# A nanobody meets the helices of an ESAT-6-like protein

A phenylalanine sits on a helix of the ESAT-6-like protein from Erysipelotrichaceae, an oily ring at a site that also holds acidic, basic and polar side chains. What should a nanobody bring to such a mixed surface?

The target sequence: MRSIAVEPEQLEASAARIEEHNQDYSRAYAQLFDAVDTMKAGWQGKDNTAFSTQISKFQTDFREMSVLCSQYAEFLRNSAKSYRQMQEDLASQAANLAQ

The starting nanobody: QVQLVESGGGLVQAGGSLTLSCVASGRTDSLYIMGWFRQAPGKEREFVAAIYLGVDYTNYADSVKGRFTISRDDAKNTVYLQMNSLKPEETAVYYCAAKKDFLGPKRPEAYDYWGQGTQVTVSS

Computed backbone of the complex, before any changes:
Amino acid sequence: MRSIAVEPEQLEASAARIEEHNQDYSRAYAQLFDAVDTMKAGWQGKDNTAFSTQISKFQTDFREMSVLCSQYAEFLRNSAKSYRQMQEDLASQAANLAQ
Amino acid sequence: QVQLVESGGGLVQAGGSLTLSCVASGRTDSLYIMGWFRQAPGKEREFVAAIYLGVDYTNYADSVKGRFTISRDDAKNTVYLQMNSLKPEETAVYYCAAKKDFLGPKRPEAYDYWGQGTQVTVSS
């Protein structure tokens, strides 16, 4: 029989790792758009609305993904807080029964 | 529609420090970048610094790198510009600006919203 045990520290560590990766992800896409902007300035005349529209769509998608990752990290932190409170309540009940 | 209000300008001696603030209000959820520009008398508005909102990524003009720091408090919708080691040639009206996409953070014409400006005077 396999039991699944969730420790609050594991949830907190996972949340921290997700936020670190999300910050790296967000920095990378900001740098990408900075580089694209620099290249567009050097390539005048042939840009069209379709390219600009597509680039704008990528910006929205990247930002939405970053928001979702942040929300998931916050969910994990809130879950850890709830689980830690449950552990403290159970420990308190056990201490009372011992005396 | 976004309103930007700068504060923190004033008179400071060369080598001194000053912190500018810019509070954004209105539909700020559409903003991708906020930045600072400055305009000295008789000169064109020039880029100082920009910060990508929700991201730990910043751009600085070469002339201010290492001396100025842009930062943001997302909870307050406020962007700060910490200016250290100020020089007399940095006397100007400093403007807060904001834009609705990631393109052109250094180009004033790419910004959608502007504050009224705050005067910074650096005495020699």

Every structure here is predicted, and every verdict on binding is computed from those structures, not measured. Residues are numbered sequentially along each chain, without an antibody numbering scheme.

All mutations fall in the nanobody's binding loops, CDR1, CDR2 and CDR3. Each variant is made from the best design so far, and its mutations carry forward only if predicted binding improves. The starting nanobody has no reliably modelled position on the target, so what its residues touch is unknown.

## CDR2 and its neighboring loops

Q: What happens when V55->N and Y57->R in CDR2 are combined with L103->T and R107->W in CDR3?

A: Predicted binding is weaker than for the starting design. Three hydrophobic or aromatic side chains turn polar or charged while an arginine becomes a bulky ring, and their effects cannot be separated.

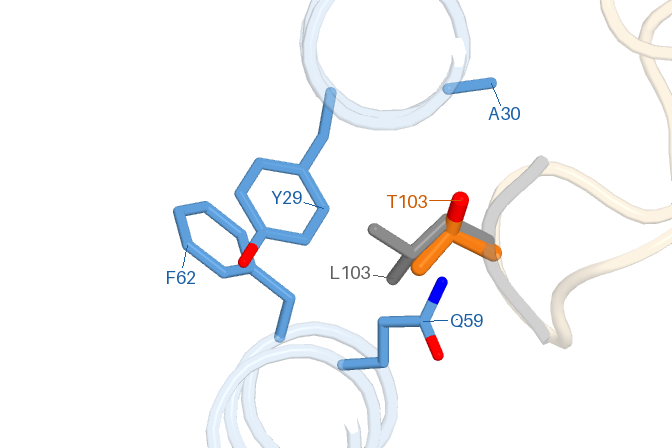
L103->T near target Y29, A30, Q59 and F62, with the old binder laid onto the new pose; in close-ups the old side chain is gray, the new one orange and target residues blue. Dashes in these pictures mark polar contacts in a single prediction; a bond that most other predictions lack is treated as absent in the text.

Q: How about D29->I in CDR1, D56->A and Y57->F in CDR2, and D101->Q in CDR3, which remove three negative charges and a hydroxyl?

A: Computed binding goes down. Some of those polar groups may be useful, but there are no dependable contacts to show which.

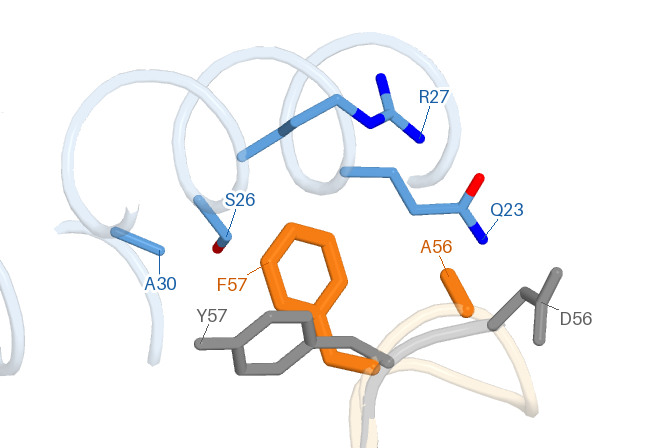
Y57->F and D56->A beside target Q23, S26, R27 and A30, with the old binder laid onto the new pose.

Q: What does N59->G do, removing a small amide side chain from CDR2?

A: Predicted affinity decreases. Glycine offers no side-chain hydrogen bonds and makes the backbone more flexible, and either could be the cost.

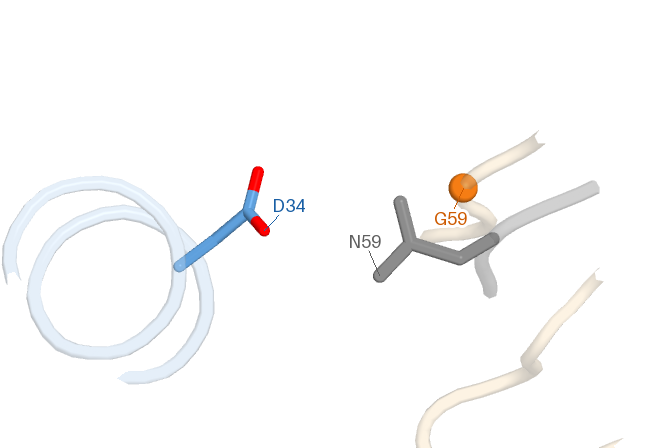
N59->G next to target D34.

Q: Y57->H keeps a ring in CDR2 but makes it smaller and more polar. How does it fare?

A: Predicted binding is weaker. Tyrosine's larger surface or the reach of its hydroxyl may matter here.

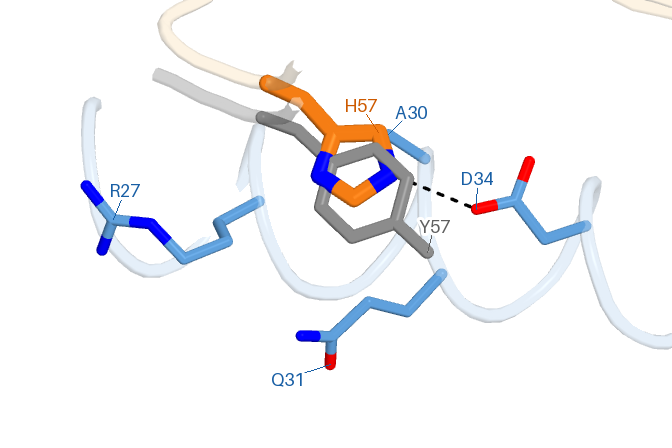
Y57->H with target R27, A30, Q31 and D34.

## The hydrophobic residues of CDR3 and CDR1

Q: What if F102->K swaps an aromatic ring in CDR3 for a flexible, positively charged chain?

A: Computed binding goes down. One reading is that this position prefers a nonpolar side chain, since a charge is costly to pull out of water.

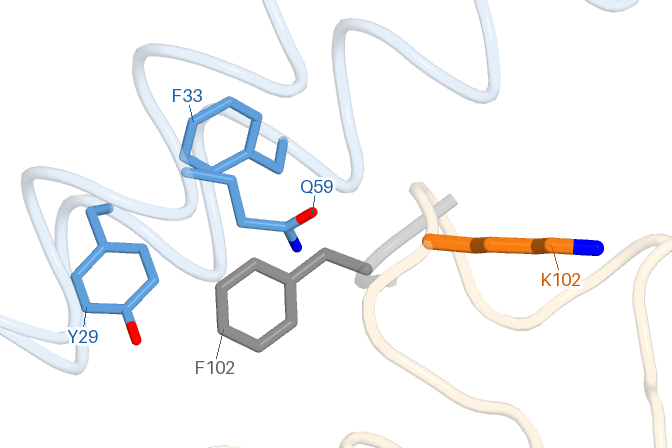
F102->K among target Y29, F33 and Q59.

Q: And a similar exchange in CDR1, Y32->K?

A: Predicted affinity decreases. Either the lost ring or the added charge could be responsible, and the modelled complex is too uncertain to tell.

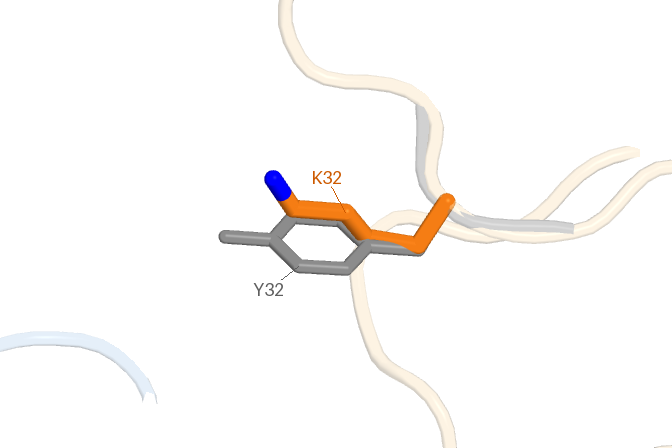
Y32->K with the old binder laid onto the new pose and no target residue close enough to draw.

Q: What follows from L103->G, which strips a hydrophobic side chain from CDR3?

A: The variant has weaker predicted binding. Leucine may provide surface to bury against the target, or glycine may leave the loop too loose.

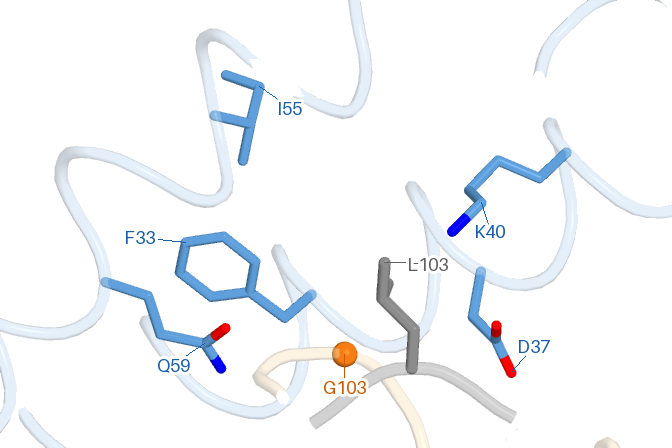
L103->G with target F33, D37, K40, I55 and Q59.

Q: P105->M replaces a rigid proline in CDR3 with flexible methionine. Does it matter?

A: Computed binding is about the same, so proline stays. Its constraint on the backbone does not seem decisive in this design.

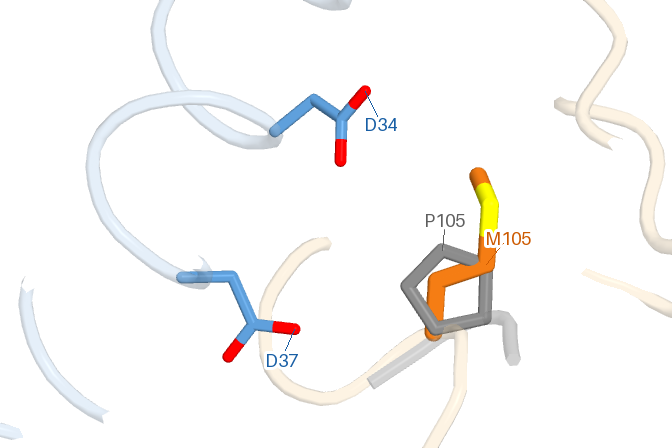
P105->M near target D34 and D37.

Q: What does a larger ring in CDR3 do, as in F102->W?

A: Predicted affinity is essentially unchanged, and the starting nanobody remains the best design so far. Extra aromatic surface apparently adds little here.

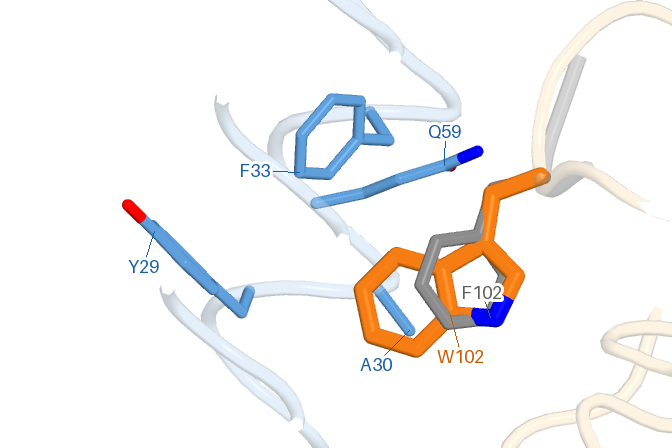
F102->W beside target Y29, A30, F33 and Q59.

Q: What does a smaller, branched side chain do in the same place, as in F102->I?

A: Predicted binding is stronger, and this becomes the best design so far. The nanobody now has a credible position on the target. Its I102 rests against target Y29, F33 and Q59, and its backbone forms a hydrogen bond with that glutamine.

Isoleucine probably fits this aromatic patch better than phenylalanine or tryptophan, while keeping the nonpolar character that lysine gives up. Its branch close to the backbone may also steady the loop.

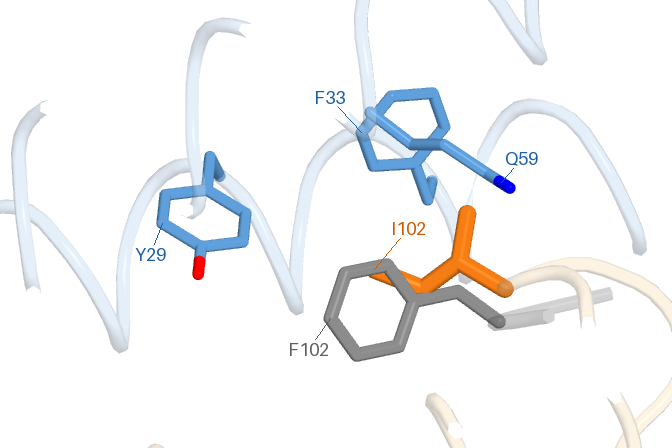
F102->I with target Y29, F33 and Q59.

## Around the target's aromatic patch

Q: What comes of D56->N, I102->Q, L103->I and R107->Y together? Beforehand, nanobody D56 makes a salt bridge and a backbone hydrogen bond with target R27. I102 occupies the aromatic patch, L103 lies against target F33 and V36, and R107 pairs with target D37 while close to the like charge of target K40.

A: Computed binding goes down sharply, and the nanobody's placement becomes uncertain again. A polar amide at the aromatic patch and the removal of the salt bridges are both plausible causes, though neither is tested alone.

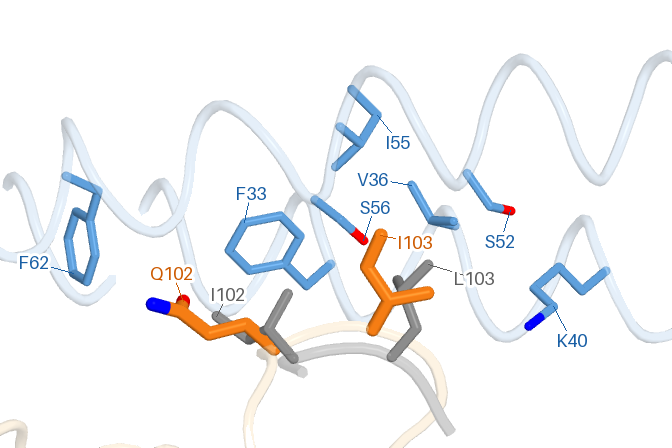
L103->I and I102->Q amid target residues including F33, V36, K40 and S56.

Q: What about D29->G, Y32->D, Y57->L and P105->A? The backbone of nanobody D29 hydrogen-bonds to target R63, and Y32 leans on target Q59 and R63. Y57 covers target A30, Q31 and D34, with a hydrogen bond to that aspartate, while P105 only grazes target D37.

A: Predicted affinity decreases greatly, and no trustworthy arrangement remains. Losing two well-engaged tyrosines is a likely explanation, consistent with the earlier single mutations at those positions, but the other changes may contribute.

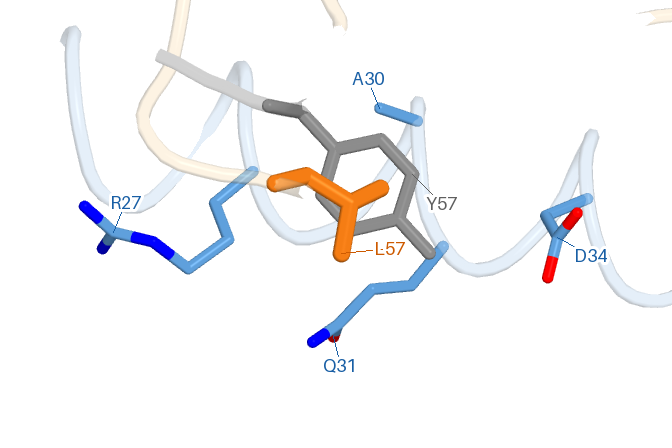
Y57->L near target R27, A30, Q31 and D34.

Q: V55 in CDR2 touches target S26. What happens with V55->T, which exchanges a methyl group for a hydroxyl?

A: Predicted binding is much stronger, and T55 joins I102 in the best design so far. The threonine keeps the contact with target S26 and also reaches target Y29 and A30. Next door, nanobody D56 loses its backbone hydrogen bond to target R27 but settles against that residue.

Valine and threonine have nearly the same shape, so the hydroxyl may suit this partly polar spot and let the loop sit more snugly. No hydrogen bond from T55 appears, however, and the contacts only partly explain so large a gain.

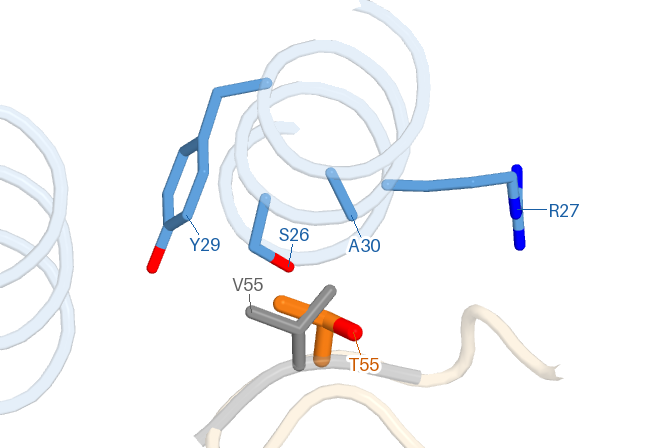
V55->T with target S26, R27, Y29 and A30.

## From the patch to the target's Q59 and R63

Q: How do Y32->F, T55->V, D101->Q and I102->L fare together? Nanobody Y32 now hydrogen-bonds to target T60 as well as touching target Q59 and R63. T55 meets target S26, Y29 and A30, D101 skims target S56 and Q59, and I102 sits on the aromatic patch.

A: Computed binding goes down. F32 keeps the ring contacts but cannot make the hydrogen bond, and V55 touches target S26 and R27, leaving Y29 and A30. D56 returns to its earlier backbone bond with target R27, while Q101 and L102 keep their predecessors' partners. Undoing the threonine is the leading suspect, given its effect alone.

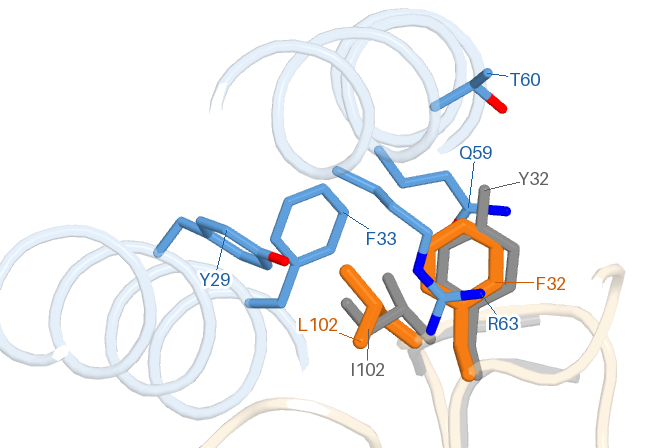
I102->L and Y32->F beside target Y29, F33, Q59, T60 and R63.

Q: Nanobody D29 holds target R63 through a backbone hydrogen bond. What does lengthening its side chain with D29->E do?

A: Predicted affinity holds about level, so the mutation is not kept. E29 makes the same bond, although nanobody D56 loses its close packing with target R27. A contact made by the backbone is probably indifferent to a small change in side-chain length.

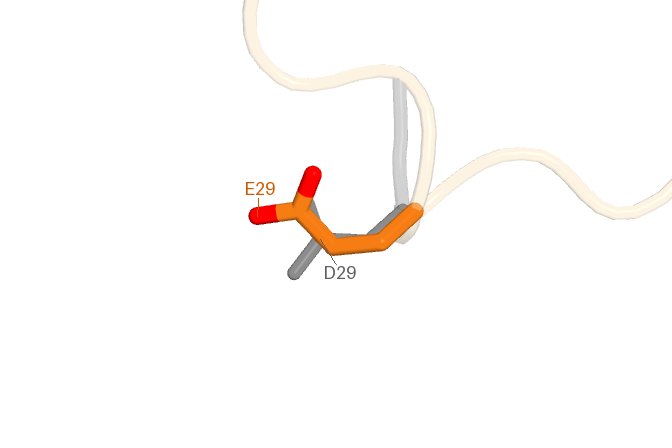
D29->E, with no target residue near enough to be drawn.

Q: What is the effect of Y32->T, Y52->F, D101->N and I102->F? Going in, nanobody Y32 engages target Q59, T60 and R63, and Y52 in CDR2 touches target A30. D101 brushes target S56 and Q59, and I102 meets target Y29, F33 and Q59.

A: Predicted binding is far weaker. T32 retains only a glancing contact with target R63. F52 and F102 keep the same partners, and N101 stays peripheral. The missing ring at position 32 is the most visible loss, but the variant also reverses F102->I, and touching the same residues need not mean fitting them equally well.

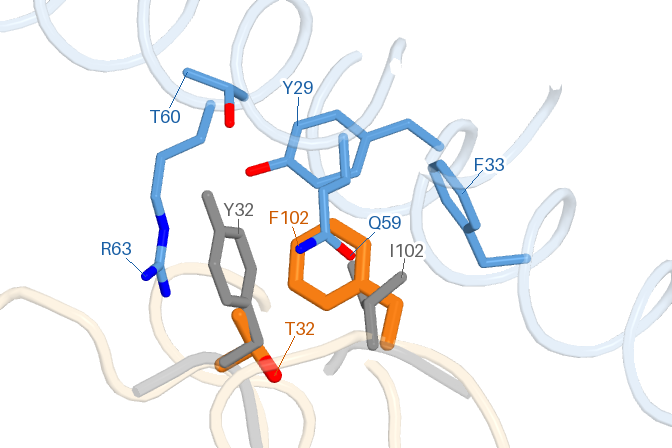
I102->F and Y32->T with target Y29, F33, Q59, T60 and R63.

## CDR3, from the charged edge to the center

Q: What happens with D29->N, D101->N, G104->D and P105->A? Nanobody D29 and G104 make backbone hydrogen bonds to target R63 and D37, respectively. D101 lightly contacts target S56 and Q59, as P105 does target D37.

A: Predicted affinity increases, and all four mutations enter the best design so far. Those contacts persist, and D104 adds a salt bridge to target K40, although it also sits near the like charge of target D37. Elsewhere, nanobody L53 gains a backbone hydrogen bond to target R63, L103 shifts from target D37 to target S56, and R107 loses its salt bridge with target D37.

The new charge pair is an appealing explanation, but no variant isolates it. The two neutralized aspartates or a resettled loop could matter too.

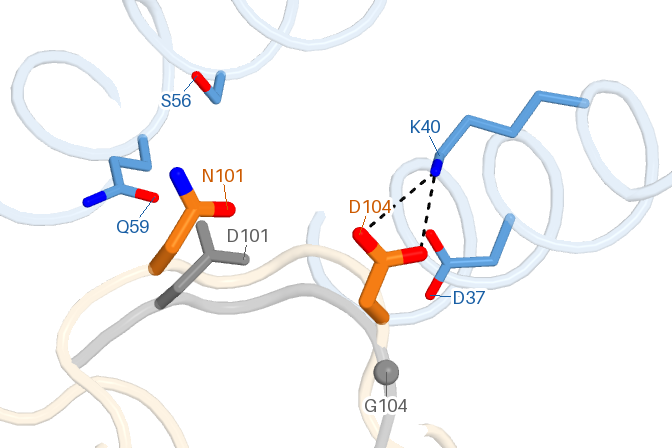
G104->D and D101->N near target D37, K40, S56 and Q59.

Q: On this background, what do Y32->F, T55->V, N101->Q and I102->L do? Nanobody Y32 lies along target Q59 and R63, now without its bond to target T60. T55 still meets target S26, Y29 and A30, N101 grazes target S56 and Q59, and I102 covers the aromatic patch.

A: Computed binding goes down. F32 and L102 keep the same partners, but V55 loses target A30, and both Q101 and L103 lose target S56. Nanobody A105 gains a backbone hydrogen bond to target D37. The result again fits a preference for threonine at position 55, with the other mutations possibly sharing the cost.

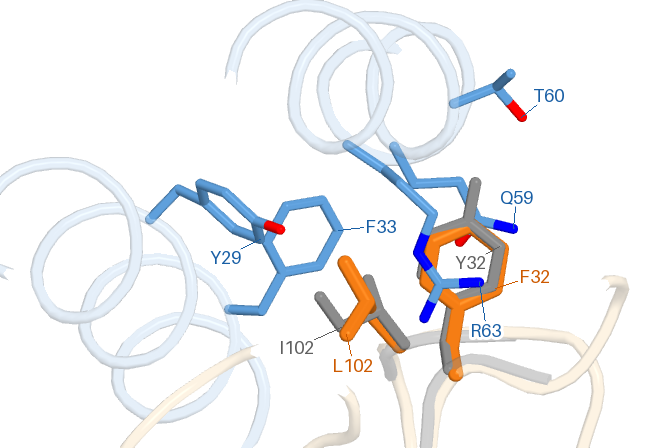
I102->L and Y32->F among target Y29, F33, Q59, T60 and R63.

## The whole interface

The best design overall carries D29->N, V55->T, D101->N, F102->I, G104->D and P105->A. Its predicted binding is far stronger than the starting nanobody's, and its interface is modelled with confidence.

Its sequence: QVQLVESGGGLVQAGGSLTLSCVASGRTNSLYIMGWFRQAPGKEREFVAAIYLGTDYTNYADSVKGRFTISRDDAKNTVYLQMNSLKPEETAVYYCAAKKNILDAKRPEAYDYWGQGTQVTVSS

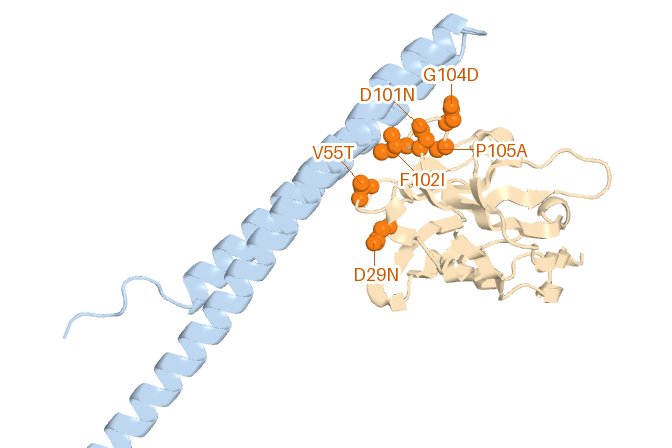
The final complex, with the target pale blue, the binder pale orange and the side chains that differ from the start as orange spheres.

At the center, the predictions favor aliphatic side chains around target F33: isoleucine at nanobody position 102, also meeting target Y29 and Q59, and leucine at 103, extending to target V36, S52 and S56. In CDR2 they favor threonine at 55, against target S26, Y29 and A30. I102 and T55 have the clearest support, since each improves computed binding as a single mutation.

Around that core, the favored design keeps tyrosine at 32 against target Q59 and R63, with Y57 and N59 hydrogen-bonding to target D34. Aspartates at 56 and 104 pair with target R27 and K40, though neither is tested alone. Target R63 is also held by backbone hydrogen bonds from nanobody positions 29, 31 and 53.

The predictions argue against a charge or an aromatic ring at 102, valine at 55, glycine at 59 or 103, and replacing the tyrosine at 32 or 57 with something smaller or charged. They favor a compact hydrophobic center, flanked by tyrosines and edged with polar groups that complement the target's own.